Reading a minibinder's interface with a NUDT7-like enzyme

The target is peroxisomal coenzyme A diphosphatase NUDT7-like isoform X1 from Hyperolius riggenbachi, possibly a single domain of it: MSVMTTAGAQAEDQQSLRKKLKTLMSRYNVGSRFANIPLQKASILLPVVIKEGRLHTILTVRSMKLSVMPGQVCFPGGRQDPGDQDYVETALRESREEIGLCPNQVEVIGNFVPCISMPPAVYVVTPVVGIVEDTFQPTSNPKEVTDVLCIPLEFFLSRDHCTVVVCMSEQ

The starting design is a 68-residue minibinder: MRRRIRIRAHATAKEYDDGTIIIIANADFEIEDDDPKESRFSKIDIVFIRVKRDVLLFARPSRSRYRR

Modelled complex:
């Protein structure tokens, strides 16, 4: 009964990776230490998707209709709204709006030291790390996002220069 | 409409005495639409912290070292 070798192996691998990510995150998590900087606040989600034992992340291409950084590749995220209780809520709300990621599809495991966004305005940007369910299917909001990219982390970790061609389907 | 997104990444790494490796990946994106034919460019920097076999994703928004 419990000898479903493939299913059991996948579950154990994913649990092991989640535990490793949480352990690493606990060393670098800054929590709310920087929450009181007197600047405008923003958050991004650093999504980690575990697919068949391999880590991936999700990036977006911003709509050309946006006034700030139109057409740029970025992580999901945006400015803090008055109704957000904290930087985590900002990251999750923006992710839901941009790519349809529901908060129950992501486990937030911590956040890194914020960085400063440069022009046009200066924001304190908090990167929130979340493990996204591998069953999540992005639904892009065309007002905010034109493309959603799911990229293996291995692509970014090589020391060698690489060229990857990504083609979209014809409409 | 067909859209092509080419991704180039260059990573540099520094290893510390305790076996920690910090990896900075500079990723360049060329976004090309076929109709009308246009190309746009975007860049992000992603910082990873690796300890032995474990990897921690750390990233920051597109960074302009600024134009000095």
């Amino acid at each position: 009964m419990s000898v479903m070798t493939t299913a059991g192996a996948q579950a154990e691998d994913q649990q092991s990776l989640r535990k490793k990510l949480k352990t690493l995150m606990s060393r670098y998590n800054v929590g709310s230490r920087f929450a009181n900087i007197p600047l405008q606040k923003a958050s991004i989600l650093l999504p980690v998707v575990i697919k068949e034992g391999r880590l991936h992340t999700i990036l977006t291409v911003r709509s050309m209709k946006l006034s700030v950084m139109p057409g740029q590749v970025c992580f999901p995220g945006g400015r803090q709204d008055p109704g957000d209780q904290d930087y985590v809520e900002t990251a999750l709300r923006e992710s839901r709006e941009e790519i349809g990621l529901c908060p129950n599809q992501v486990e937030v495991i911590g956040n890194f030291v914020p960085c400063i966004s440069m022009p046009p305005a200066v924001y304190v940007v908090t990167p929130v790390v979340g493990i996204v369910e591998d069953t999540f299917q992005p639904t892009s909001n065309p007002k905010e996002v034109t493309d959603v990219l799911c990229i293996p982390l291995e692509f970014f970790l090589s020391r060698d220069h690489c060229t990857v061609v990504v083609c979209m389907s014809e409409q | 409409m067909r859209r092509r997104i080419r991704i180039r990444a260059h990573a540099t790494a520094k290893e510390y005495d305790d076996g920690t490796i910090i990896i900075i990946a500079n990723a360049d994106f060329e976004i090309e639409d076929d109709d009308p034919k246009e190309s746009r460019f975007s860049k992000i920097d992603i910082v990873f912290i690796r300890v032995k076999r474990d990897v921690l994703l750390f990233a920051r928004p597109s960074r302009s070292r600024y134009r000095r």

The site is broad and largely hydrophobic. The binder's first three strands meet target residues including Val73, Leu149, Phe155, Phe156 and Leu157, while its fourth reaches the target's Lys20, Leu24 and Phe112.

Every structure and binding effect here comes from computation, not experiment. Each round makes one or more substitutions in the incumbent, the best binder so far, and only an improvement replaces it.

Q: In round 1, would you expect Leu56 to Ile to loosen the binder's hold?

A: No, the predicted hold is about the same, and Leu56 stays. On the fourth strand, leucine touches the target's Leu24, Met25, Tyr28 and Phe112. Isoleucine keeps only Leu24, so the shorter contact list carries no evident cost.

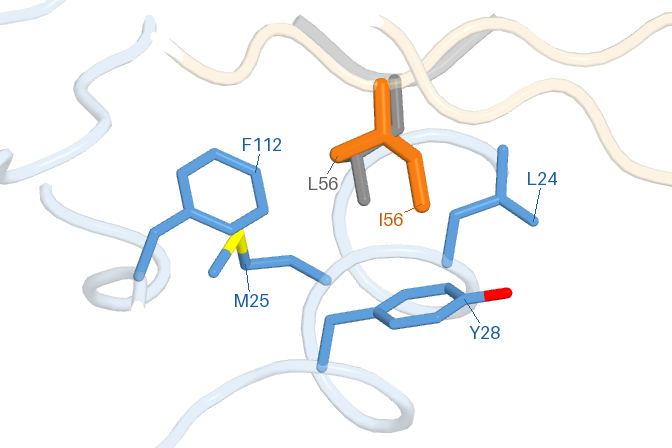
Leu56 to Ile, with the old side chain gray, the new one orange, and target Leu24, Met25, Tyr28 and Phe112 blue. Only one of the repeated predictions is pictured each time, with dashes for its possible hydrogen bonds; the discussion ignores those that don't recur across predictions.

Q: In round 2, do Ala25 to Ser, Pro36 to Thr, Asp54 to Ala and Arg65 to Val disrupt association with the target?

A: No, predicted association is promoted, and all four enter the incumbent. On the second strand, Ser25 keeps alanine's contact with target Phe156 and adds a hydrogen bond to its backbone. On the fourth, Ala54 still touches target Lys20 and Leu24 but gives up the salt bridge to Lys20. Binder positions 36, in a loop, and 65, in the helix, make no lasting contact before or after. The new hydrogen bond may contribute, but no substitution can be credited alone.

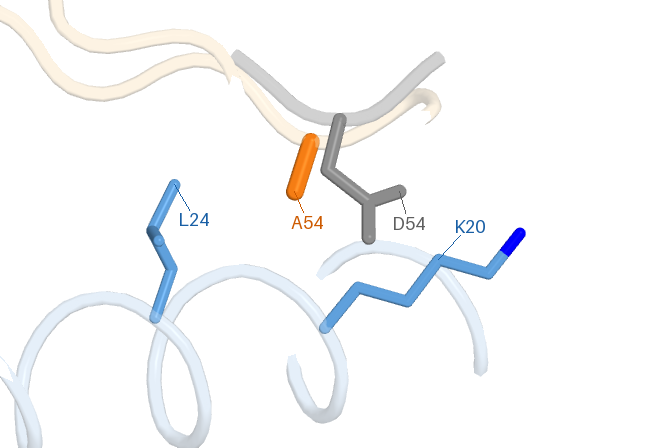
Asp54 to Ala beside target Lys20 and Leu24.

Q: In round 3, is Phe29 to Leu an upgrade?

A: No, it is a predicted downgrade, and Phe29 stays. This second-strand ring lies against target Leu59, Val73, Leu149 and Phe156, whereas leucine reaches only Val73. The smaller side chain probably underfills this hydrophobic patch.

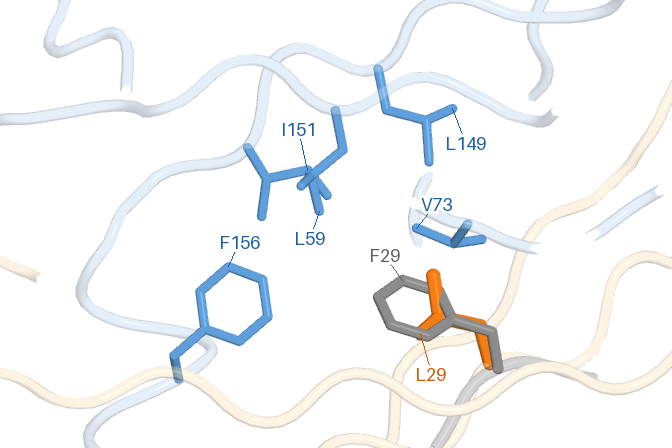
Phe29 to Leu among target Leu59, Val73, Leu149, Ile151 and Phe156.

Q: In round 4, is binding worse or better with Ser42 to Asn?

A: Worse, the prediction says, so Ser42 remains. Both residues touch target Gln72 and Val73 from the third strand and hydrogen-bond to the Val73 backbone. The binder's first strand changes its backbone pairing with the target, however, suggesting that the larger side chain shifts how the binder sits.

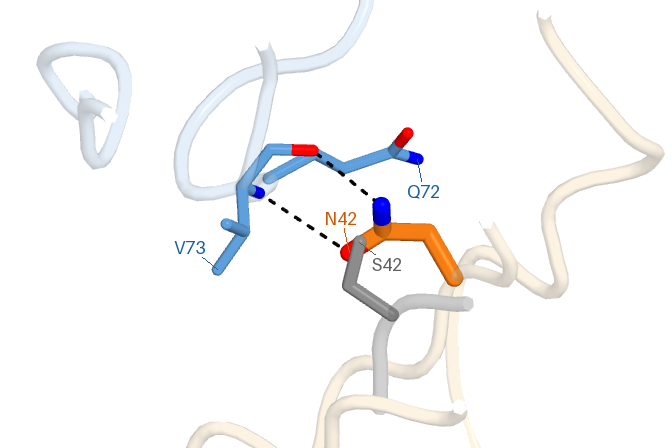
Ser42 to Asn beside target Gln72 and Val73.

Q: In round 5, what is the expected outcome of Arg53 to Asp relative to the incumbent?

A: Binding is likely improved, and Asp53 is carried forward. Arginine in this binder loop has no regular partner, while aspartate forms a salt bridge with target Lys20. Replacing a positive charge with a negative one near lysine plausibly explains the gain. Binder Met1 also picks up a backbone hydrogen bond with target Ser169.

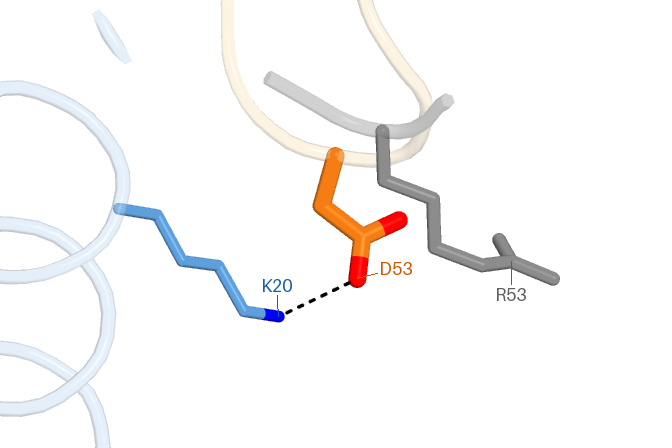
Arg53 to Asp beside target Lys20.

Q: In round 6, would you expect Arg6 to Val, Ala11 to Ser, Asp53 to Gln and Arg63 to Tyr to loosen the hold?

A: Yes, the predicted hold loosens greatly, and none is kept. In the incumbent, first-strand Arg6 and Ala11 touch target Val164 and Leu157 respectively, Asp53 pairs with target Lys20, and helical Arg63 has no lasting partner. The variant cannot be placed reliably, so its contacts are unknown. Neutral glutamine cannot make the salt bridge, but the blame could lie elsewhere.

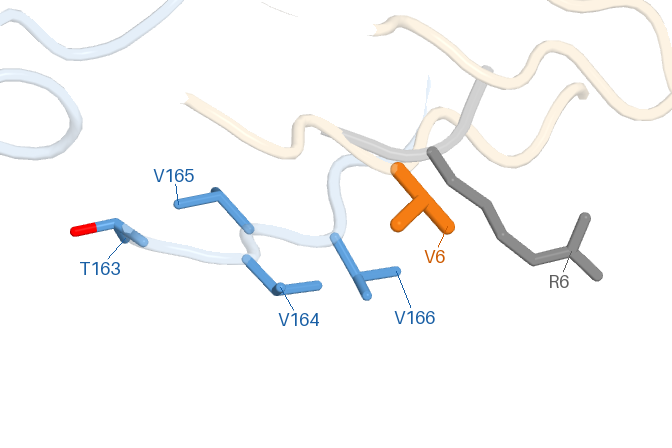
Arg6 to Val with target Thr163, Val164, Val165 and Val166.

Q: In round 7, does Arg63 to Trp disrupt association?

A: No, modelled association is essentially unaffected, and Arg63 stays. Tryptophan reaches from the helix to target Arg62, Cys74 and Gly77, where arginine has no settled contact. Touching more of the target does not necessarily improve a design.

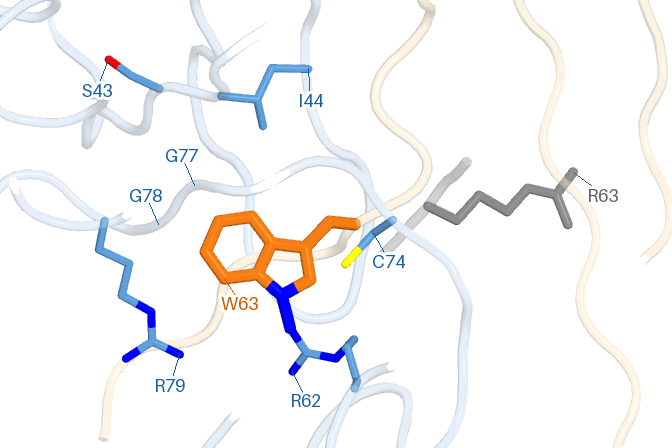
Arg63 to Trp near target Arg62, Cys74 and Gly77, with the old binder laid onto the new pose.

Q: In round 8, is Ser42 to Gln an upgrade?

A: No, it is a computed downgrade and is dropped. In this incumbent, serine also hydrogen-bonds to target Gln72. Glutamine loses that bond while keeping the other local contacts, and first-strand pairing shifts again. Together with the asparagine result, this suggests that a small side chain fits best.

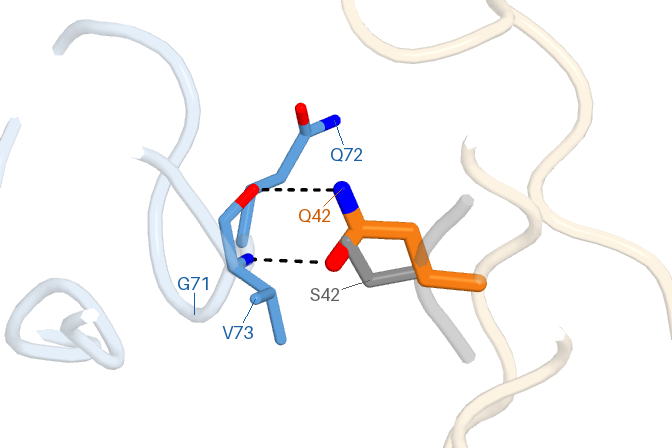
Ser42 to Gln beside target Gly71, Gln72 and Val73.

Q: In round 9, is binding worse or better with Ser25 to Leu?

A: Predicted binding is far worse, so Ser25 stays. Serine sits against target Phe156 and bonds to its backbone, while the leucine variant has no dependable bound arrangement. Since alanine also fits here, crowding is a likely cause, alongside the lost hydroxyl.

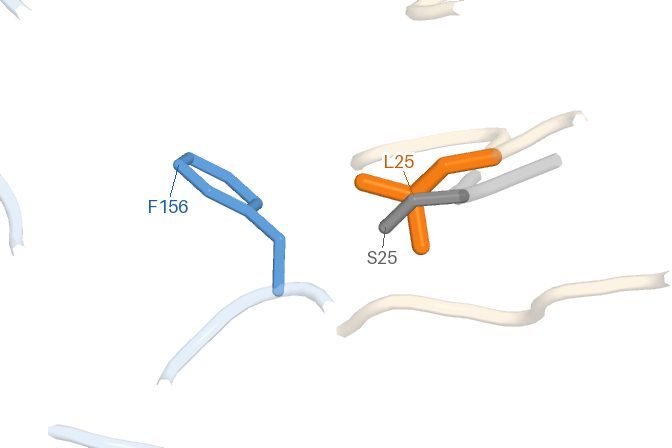
Ser25 to Leu with target Phe156.

Q: In round 10, how is Phe58 to Val expected to compare with the incumbent?

A: Binding is likely comparable, and Phe58 remains. The fourth-strand ring touches target Phe112, Cys115 and Pro127, while valine keeps only Phe112. New contacts elsewhere, including a salt bridge from binder Arg68 to target Glu94, may compensate, or the ring may simply contribute little.

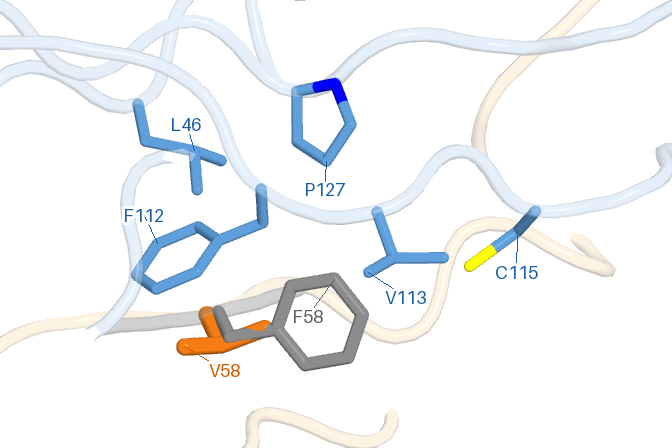
Phe58 to Val near target Phe112, Cys115 and Pro127.

Q: In round 11, would you expect Phe29 to Met, Phe41 to Asp, Ile49 to Leu and Arg68 to Phe to loosen the hold?

A: Yes, the modelled hold loosens sharply, and the set is discarded. In the incumbent, Phe29 meets its hydrophobic patch, third-strand Phe41 bonds through its backbone to target Gln72, and Ile49 touches target Tyr28 and Phe112. The binder's terminal Arg68 has no stable partner. Losing the Phe29 ring is a reasonable suspect, but with combined changes and no trustworthy placement, the cause stays open.

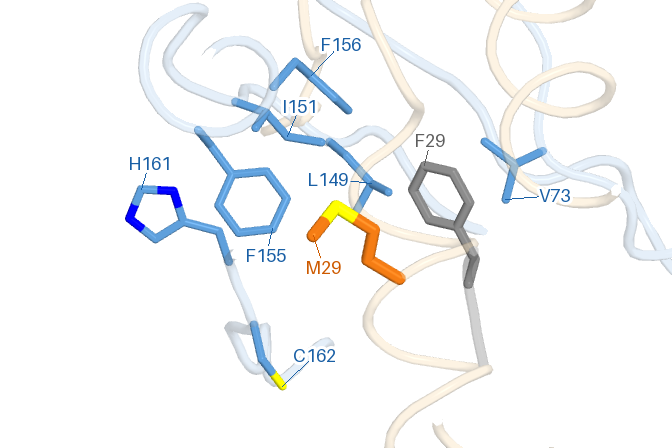
Phe29 to Met near target Val73, Leu149, Ile151 and Phe156, with the variant laid onto the earlier design's pose.

Q: In round 12, does Arg4 to Val disrupt association?

A: No, predicted association is about the same, and Arg4 stays. This first-strand arginine rests on target Val164, while valine only grazes target Val165 and Val166. Backbone pairing along this strand may matter more than this particular side chain.

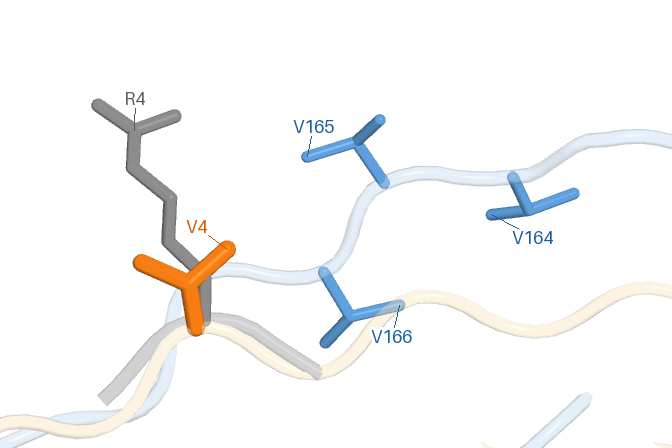
Arg4 to Val beside target Val164, Val165 and Val166.

Q: In round 13, is the combination of Ala11 to Pro, Ile31 to Arg, Ile46 to Thr and Val55 to Phe an upgrade?

A: No, it is a large predicted downgrade, and none is kept. In the incumbent, Ala11 pairs with the backbone of target Arg159, and Ile31 skims the target around Val61. Binder Ile46 meets target Phe75 and Phe156, and binder Val55 meets target Leu55, Leu153 and Leu157. The variant's placement is too uncertain to read. Proline removes a backbone hydrogen-bond donor, arginine and threonine add polarity, and phenylalanine adds bulk, so any could be responsible.

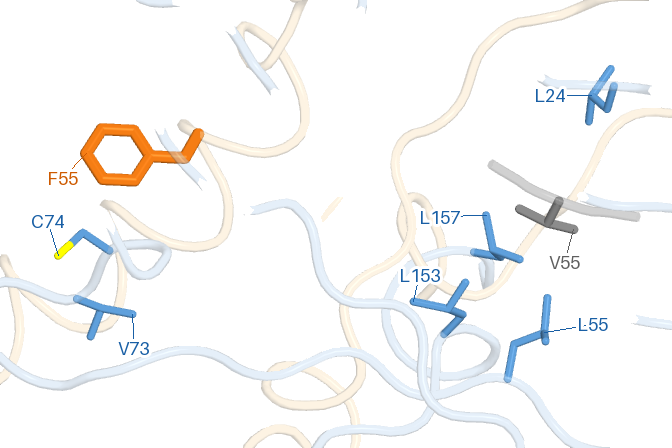
Val55 to Phe near target Leu55, Leu153 and Leu157, with the variant laid onto the earlier design's pose.

Q: In round 14, is binding worse or better with Phe29 to Tyr?

A: Computed binding is far worse, and Phe29 stays. Tyrosine keeps target Leu59 and Val73 but loses Leu149, and the binder's backbone bonds to target Cys167 and Ser169 disappear. The added hydroxyl is probably hard to accommodate among hydrophobic side chains. With the leucine result, this suggests that both size and nonpolar character matter.

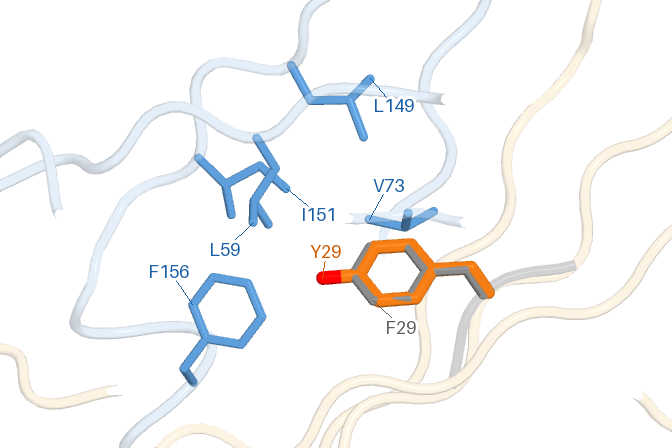
Phe29 to Tyr among target Leu59, Val73, Leu149, Ile151 and Phe156.

Q: In round 15, what is the expected outcome of Leu57 to Pro?

A: Binding is likely improved, and Pro57 joins the incumbent. This fourth-strand position trades target Leu46 and Phe75 for Val48, while binder Asp53 adds close contact with target Lys20. Proline's rigid backbone may favor a useful local shape, but the contacts alone do not explain the gain.

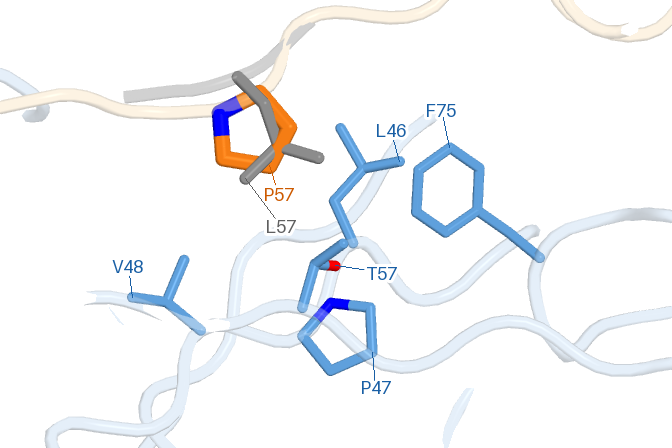
Leu57 to Pro near target Leu46, Val48 and Phe75.

Q: In round 16, would Ile23 to Pro help or hurt the interaction?

A: It is predicted to hurt badly, so Ile23 remains. Both residues touch target Leu157, but the binder loses hydrogen bonds to target Arg27, Gly71 and Arg159. Proline probably distorts the second strand, with effects spreading through the sheet.

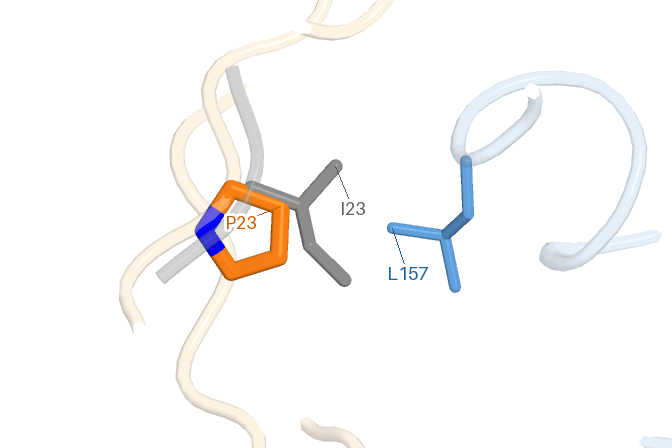
Ile23 to Pro beside target Leu157.

Q: In round 17, would you expect Phe58 to Ala to loosen the hold?

A: No, the computed hold is about unchanged, and the incumbent stands. Phenylalanine now touches target Phe112 and Val113, and alanine still reaches Phe112. As with valine, the ring appears dispensable.

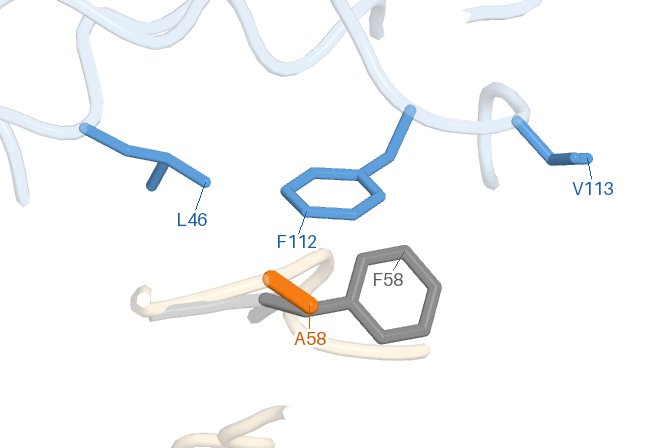
Phe58 to Ala near target Leu46, Phe112 and Val113.

Q: In round 18, does Arg2 to Leu disrupt association?

A: No, predicted association is largely unaffected, and Arg2 stays. In the binder's opening loop, arginine touches target Val166 and Met168, while leucine touches target Cys167. The position appears to tolerate either chemistry.

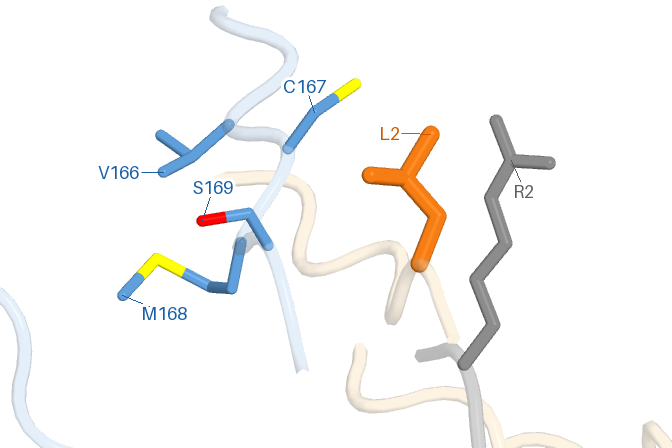
Arg2 to Leu beside target Val166, Cys167, Met168 and Ser169.

The best design is the incumbent from round 15, predicted to bind far better than the start. It carries Ala25 to Ser, Pro36 to Thr, Arg53 to Asp, Asp54 to Ala, Leu57 to Pro and Arg65 to Val.

Its sequence is: MRRRIRIRAHATAKEYDDGTIIIISNADFEIEDDDTKESRFSKIDIVFIRVKDAVLPFARPSRSVYRR

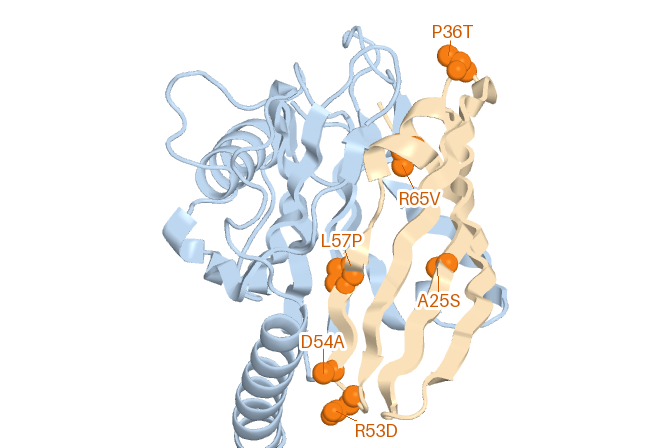
The final complex, with the target pale blue, the binder pale orange, and side chains that differ from the start as orange spheres.

Against this target, the predictions favor a hydrophobic sheet face held in place by polar contacts. The binder's first strand pairs with the target backbone at His161, Thr163, Val165 and Cys167. Binder Ile23, Ile46, Phe48 and Val55 cover the patch formed by target Phe75, Leu153, Phe156 and Leu157, though only Ile23 is varied alone.

On the binder, the predictions favor a large, nonpolar phenylalanine at 29, small hydrogen-bonding serines at 25 and 42, a negative charge at 53 facing target Lys20, and proline at 57. Positions 2, 4, 56, 58 and 63 tolerate the single substitutions tried without gaining from them. The changes to avoid, by these predictions, are a smaller or more polar residue at 29, extra bulk at 25 or 42, and proline in the second strand at 23.